# Reading the interface between a minibinder and a bacterial tRNA-specific adenosine deaminase

The binder covers a patch of bacterial tRNA-specific adenosine deaminase formed mainly by the enzyme's N-terminal helix and a neighboring loop and strand. The patch mixes exposed hydrophobic side chains with acidic and basic ones.

Target sequence: MEDDKLLFYMQIALKEAKKALEKEEVPIGAVIVDPEGNIIGRGHNLKETTKDPTAHAEIIAIREASQKIGDWRLEGCTLFSTIEPCIMCCGAIIQARISKVYYGAPDPKFGAVESLYRIFDDERLNHRVQYQGGILQEECAQLLKDFFKALRNQ

Starting minibinder, 67 residues: DKGASKRIMDIAAPIFEKAKDAKDLKLLRALIAMLKKHARYESVRDGLAIVKDLYDEIKAEKEAAGQ

The two are predicted to dock like this:
Amino acid sequence: MEDDKLLFYMQIALKEAKKALEKEEVPIGAVIVDPEGNIIGRGHNLKETTKDPTAHAEIIAIREASQKIGDWRLEGCTLFSTIEPCIMCCGAIIQARISKVYYGAPDPKFGAVESLYRIFDDERLNHRVQYQGGILQEECAQLLKDFFKALRNQ
Amino acid sequence: DKGASKRIMDIAAPIFEKAKDAKDLKLLRALIAMLKKHARYESVRDGLAIVKDLYDEIKAEKEAAGQ
Repeated sequence: MEDDKLLFYMQIALKEAKKALEKEEVPIGAVIVDPEGNIIGRGHNLKETTKDPTAHAEIIAIREASQKIGDWRLEGCTLFSTIEPCIMCCGAIIQARISKVYYGAPDPKFGAVESLYRIFDDERLNHRVQYQGGILQEECAQLLKDFFKALRNQ
Repeated sequence: DKGASKRIMDIAAPIFEKAKDAKDLKLLRALIAMLKKHARYESVRDGLAIVKDLYDEIKAEKEAAGQ
């Protein structure tokens, strides 16, 4: 995928992340794009709203995408996440057979793609996920920094 | 729907990045008009929202700086 398209889709994931702010959620967003360039899944963090510890942006986007196409298999699809996926979300991405993951900011506390683990690099798995971080990294990181700064001042 | 959204987004993405870098309101307005023509596609509506947000942001910046 060309760099301009990566930036554009990540901007859409960022707009999704900002919807979480309206709900006083941590502003993390994700989108899933099919091989034809259609956005077939969108999600933002909803852990507090739904009282569900698994309600991460990536999980919600995967569920929407699967419902939209009528299949649990998202082969050939690309996931964009504003933050590095955690161990749970990496597992969901593998189970969904997603082909590529682009993420924004690294997550040193929970990130399982390159920070704490390298789950997508484990050759024992029967599905390989290609990945690249750093897509709009500063913008993605700044949104989180601003949220937590604002939360501490209240 | 079979590749139409992709072709539209393929055209829009480099134009958006050029307009963003140049803070080019004229180019952004043209991009908005083009995307509106294809707003029946949900993915195009997502892209349109991003372009409109940038347009408003740059317009406000320019008004504050040199109106």

The binder's first helix lies against target D4, K5, L7 and F8, reaching the target loop around N38 at one end and target E139 at the other. Its third helix meets target F8, Q11, I12, K15, I39, R42 and K68.

Every structure and every change in binding described here is computed from a model of the interface, and none is measured. Each variant is compared with its parent, the best design up to that point, and all mutations are in the binder.

## 1. F to Y at position 16

Binder F16, in the first helix, rests against target F8. In this model, the mutation to Y appears to leave the binder far better at binding the target.

Y16 keeps the contact with target F8 and also reaches target Q11. The added hydroxyl probably suits that polar neighbor while the ring preserves the aromatic packing. This variant becomes the parent.

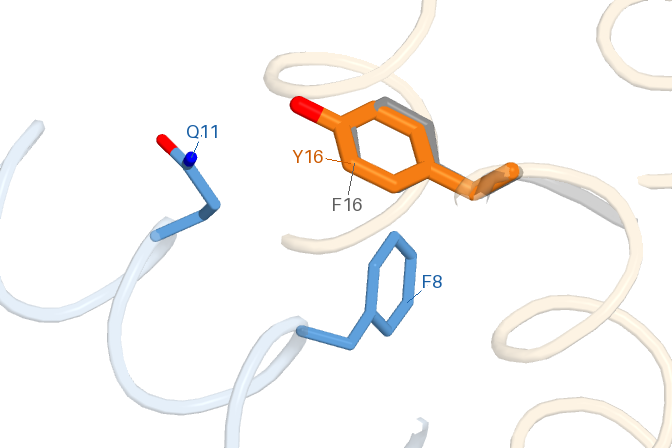
F to Y at position 16, with the old side chain in gray, the new one in orange, and target F8 and Q11 in blue. Dashes in these pictures mark polar contacts in a single prediction; the discussion ignores those that don't recur across predictions.

## 2. Y to L at position 16 and I to A at position 50

Binder Y16 touches target F8 and Q11, while I50, in the third helix, sits among target F8, Q11, I12 and K15. Once both mutations are introduced, predicted binding becomes far weaker.

The model finds no reliable placement for this variant. Both side chains shrink, which may strip packing from around target F8, but their effects cannot be separated.

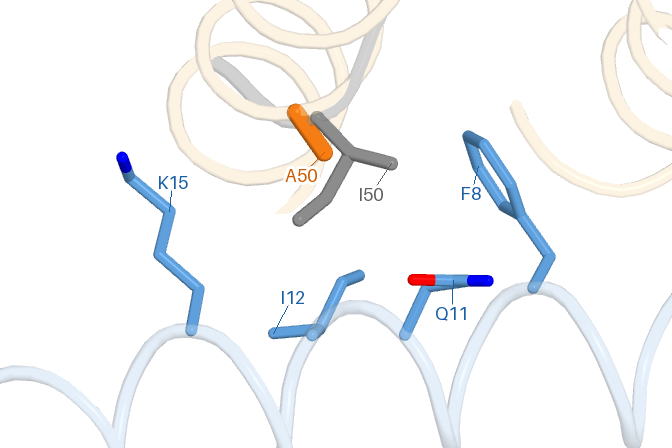
I to A at position 50, overlaid on the parent's pose, with target F8, Q11, I12 and K15.

## 3. E to D at position 42 and I to M at position 50

In the third helix, binder E42 forms salt bridges with target R42 and K68, and binder I50 lies against the target's N-terminal helix. The double change seems to hurt predicted binding badly.

The resulting complex is uncertain. The shorter D may fall short of its basic partners, or flexible M may fit less well than branched I.

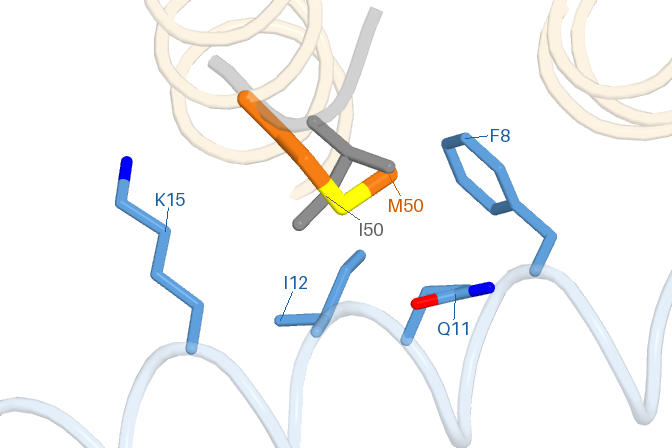
I to M at position 50, beside target F8, Q11, I12 and K15.

## 4. E to Y at position 17 and S to H at position 43

Binder E17, in the first helix, touches target D4 and L7, and binder S43, in the third, hydrogen bonds to the backbone of target I39. In this variant, the modelled interaction is greatly weakened.

No dependable binding arrangement emerges. Either new ring could crowd the interface, and H may be unable to keep the backbone hydrogen bond.

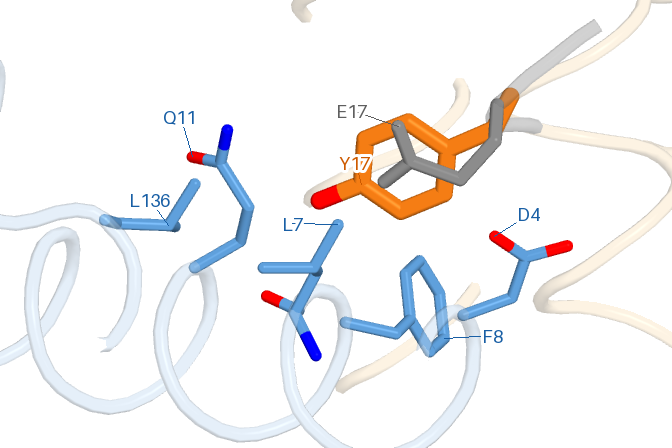
E to Y at position 17, with target D4, L7, F8, Q11 and L136.

## 5. A to M at position 12

Binder A12 presents its methyl group to target F8 from the first helix. With M here, the direction of predicted binding is sharply downward.

The model cannot place the binder with confidence. A likely explanation is that the space beside target F8 is too small for a long side chain, even a hydrophobic one.

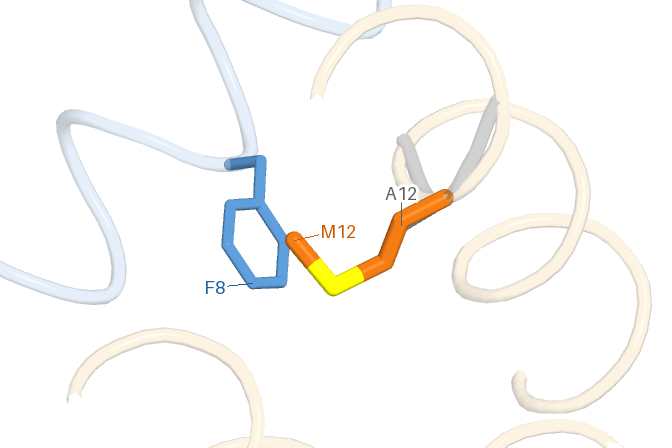
A to M at position 12, next to target F8.

## 6. E to K at position 42

Binder E42 pairs its negative charge with target R42 and K68. In this model, reversing that charge appears to leave the binder far worse at binding.

There is no trustworthy structure to inspect, but the chemistry suggests a cause: K gives up the salt bridges and brings a positive charge to an already positive site.

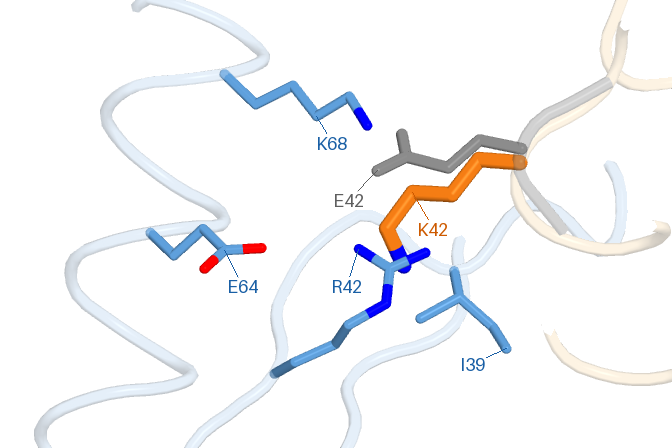
E to K at position 42, superimposed on the parent's pose, with target I39, R42, E64 and K68.

## 7. K to F at position 20

Binder K20, toward the end of the first helix, makes a salt bridge with target E139. Once F is introduced, the design is predicted to become a much weaker binder.

Its position on the target is left unresolved. An uncharged ring cannot replace the ion pair, which may help hold this end of the helix in place.

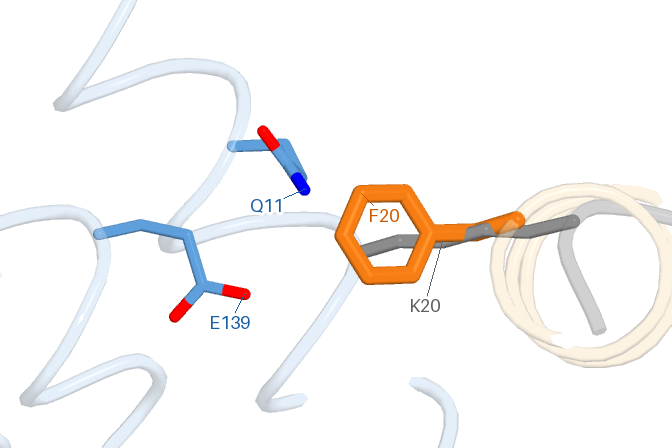
K to F at position 20, with target Q11 and E139.

## 8. D to Q at position 46 and V to F at position 51

In the third helix, binder D46 lies against target I12 and I39 and forms a salt bridge with target R42, while binder V51 touches target F8. Together, the mutations seem to do serious harm to computed binding.

The model settles on no convincing complex. The charge lost at position 46, the bulk added at position 51, or both could be responsible.

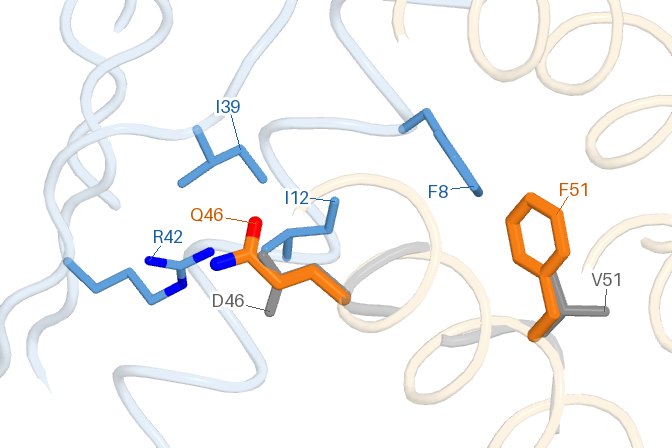
D to Q at position 46 and V to F at position 51, overlaid on the parent's pose, with target F8, I12, I39 and R42.

## 9. A to M at position 49

Binder A49, in the third helix, rests against target K15. In the M variant, the predicted interaction is much weaker.

M49 still touches target K15, but on the binder's first helix A12 loses contact with target F8. The larger side chain may shift how the binder sits, so that the cost appears away from the mutation.

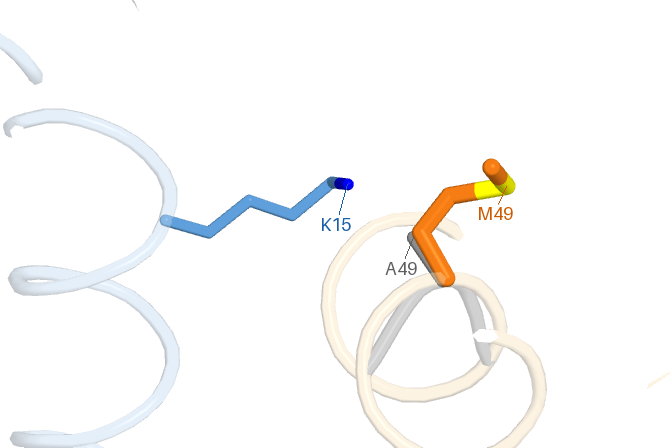
A to M at position 49, beside target K15.

## 10. D to A at position 10 and A to E at position 13

In the first helix, binder D10 forms a salt bridge with target K5, and binder A13 nestles among target D4, K5 and F8. With both mutations, computed binding moves steeply downward.

The new contacts cannot be read reliably. E13 would put a larger, acidic side chain close to target D4, a plausible source of strain, though the change at position 10 may contribute.

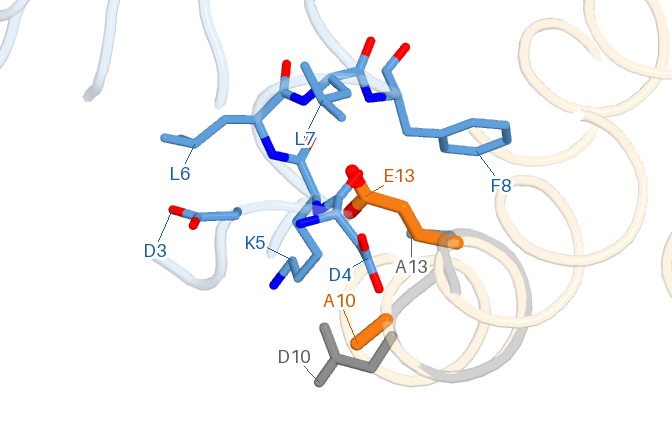
D to A at position 10 and A to E at position 13, laid over the parent's pose, with target residues D3 through F8.

## 11. S to T at position 43

Binder S43 hydrogen bonds to the backbone of target I39. In this model, T appears to make the design a far better binder.

T43 keeps that bond and adds packing against target N38 and I39, although binder K6 no longer packs against target E36. The extra methyl group probably fills space beside the loop while the hydroxyl keeps its role. This variant, carrying Y16 and T43, becomes the parent.

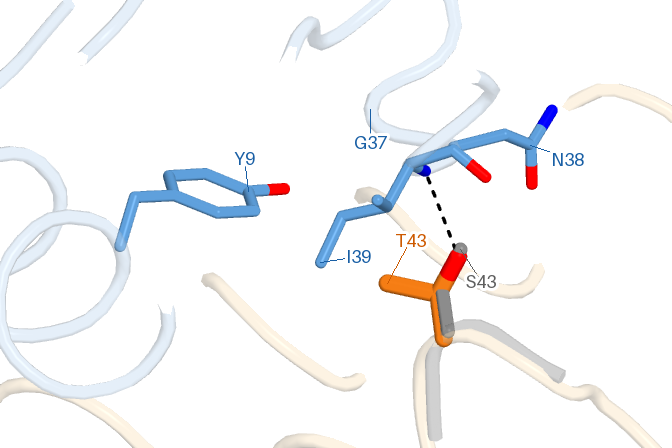
S to T at position 43, with target Y9, G37, N38 and I39.

## 12. K to Y at position 2

Binder K2, in the loop before the first helix, only grazes target E36 and N38. Once Y is introduced, the binder is expected to bind more weakly.

Y2 makes no consistent contact with the target. Losing a positive charge near target E36 might matter, but such marginal contacts explain little.

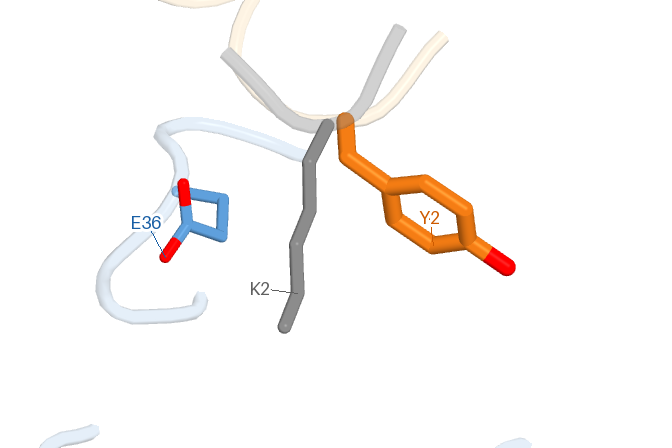
K to Y at position 2, with target E36.

## 13. D to E at position 46

Binder D46 touches target I12 and I39 and pairs with target R42. Lengthening it to E seems to hurt predicted binding severely.

E46 retains those contacts, while binder E42 stops packing against target R42. The longer acid may disturb the geometry around that arginine, although the contacts do not fully account for so large a drop.

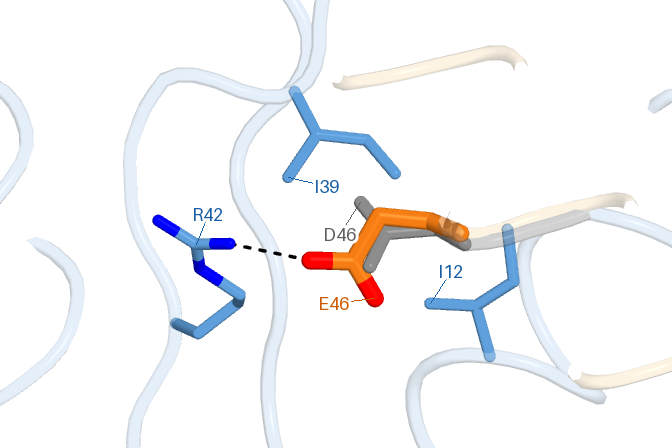
D to E at position 46, with target I12, I39 and R42.

## 14. Y to R at position 16 and E to D at position 42

In the current parent, binder Y16 leans on target F8, and binder E42 bridges to target R42 and K68. In the double variant, the computed interaction is greatly weakened.

No clear docking is predicted. R removes an aromatic partner for target F8, and D shortens the acid's reach. As in variant 3, D42 comes with another mutation, so its own effect is unknown.

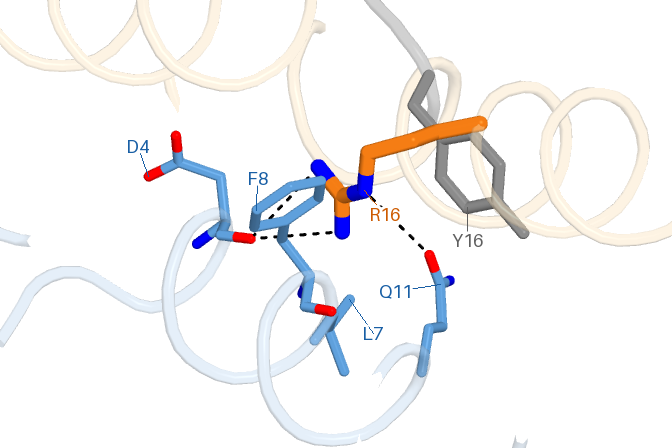
Y to R at position 16, with target D4, L7, F8 and Q11.

## 15. S to V at position 5 and E to Q at position 17

In the first helix, binder S5 hydrogen bonds to target N38, and binder E17 touches target D4 and L7. For this pair, the direction of predicted binding is strongly upward.

V5 trades the hydrogen bond for packing against target G37 and N38. Q17 keeps contact with target D4 but not L7. A snugger fit at the loop, removal of a negative charge beside target D4, or both may explain the gain. Both mutations join Y16 and T43 in the new parent.

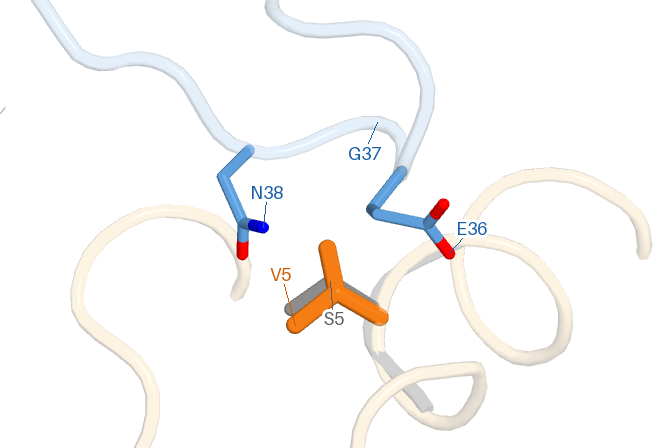
S to V at position 5, with target E36, G37 and N38.

## 16. V to Y at position 51

Binder V51 sits against target F8. In this model, Y appears to leave the binder far worse at binding the target.

The predicted complex is too uncertain to interpret. Together with variant 8, which places F here, the result suggests that position 51 lacks room for an aromatic ring.

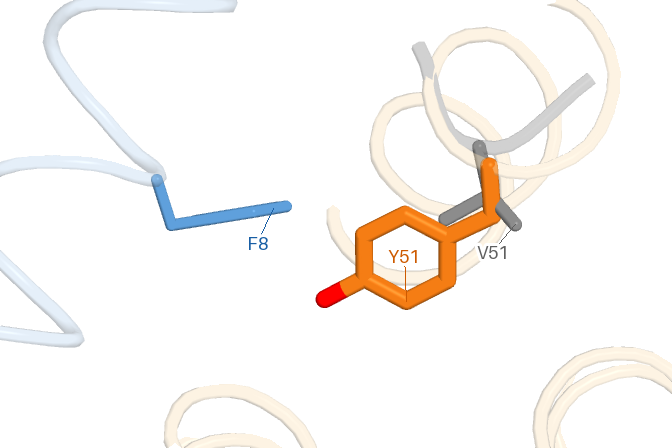
V to Y at position 51, next to target F8.

## 17. D to S at position 10 and P to A at position 14

Binder D10 packs against target K5 and forms a salt bridge with it, while binder P14, one helical turn along, touches target D4. Once both mutations are introduced, predicted binding is about the same.

S10 still touches target K5 without the salt bridge, and A14 only brushes target D4. Binder K6 also no longer lies close to the like charge of target K5, which may offset those losses. The parent is retained.

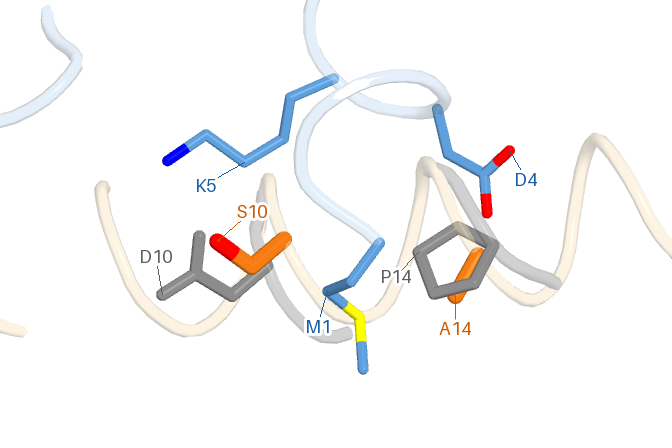
D to S at position 10 and P to A at position 14, with target M1, D4 and K5.

## The resulting design and the target's preferences

The best design is variant 15, which is predicted to bind far better than the start and has a confidently modelled interface. It carries S to V at position 5, F to Y at position 16, E to Q at position 17 and S to T at position 43.

Final sequence: DKGAVKRIMDIAAPIYQKAKDAKDLKLLRALIAMLKKHARYETVRDGLAIVKDLYDEIKAEKEAAGQ

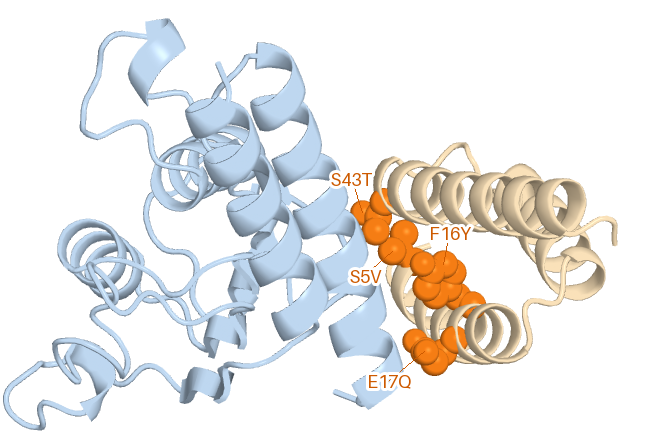
The whole final complex, with the target in pale blue, the binder in pale orange and the side chains that differ from the start as orange spheres.

The predictions favor a closely fitted, mostly nonpolar surface around target F8, supplied by binder M9, A13, Y16, I50 and V51. At position 16 they prefer an aromatic ring with a hydroxyl that can approach target Q11. Against the target loop they favor T43, which combines a backbone hydrogen bond with compact packing. Small, nonpolar V5 and neutral Q17 are supported only as a pair.

Around this center, the favored design matches the target's charges: binder K20 faces target E139, binder E42 and D46 face target R42, and E42 also reaches target K68. Length appears to matter too, since D is preferred over E at position 46. The salt bridge from binder D10 seems dispensable, at least alongside A14, and the one from binder D53 to target K15 is untested.

The predictions argue against reversing the charge at position 42, replacing K with an aromatic residue at positions 2 or 20, and putting bulky side chains at positions 12, 49 or 51. Overall, they favor modest changes that refine the fit while preserving the packing around target F8 and the charge pairs at target R42 and E139.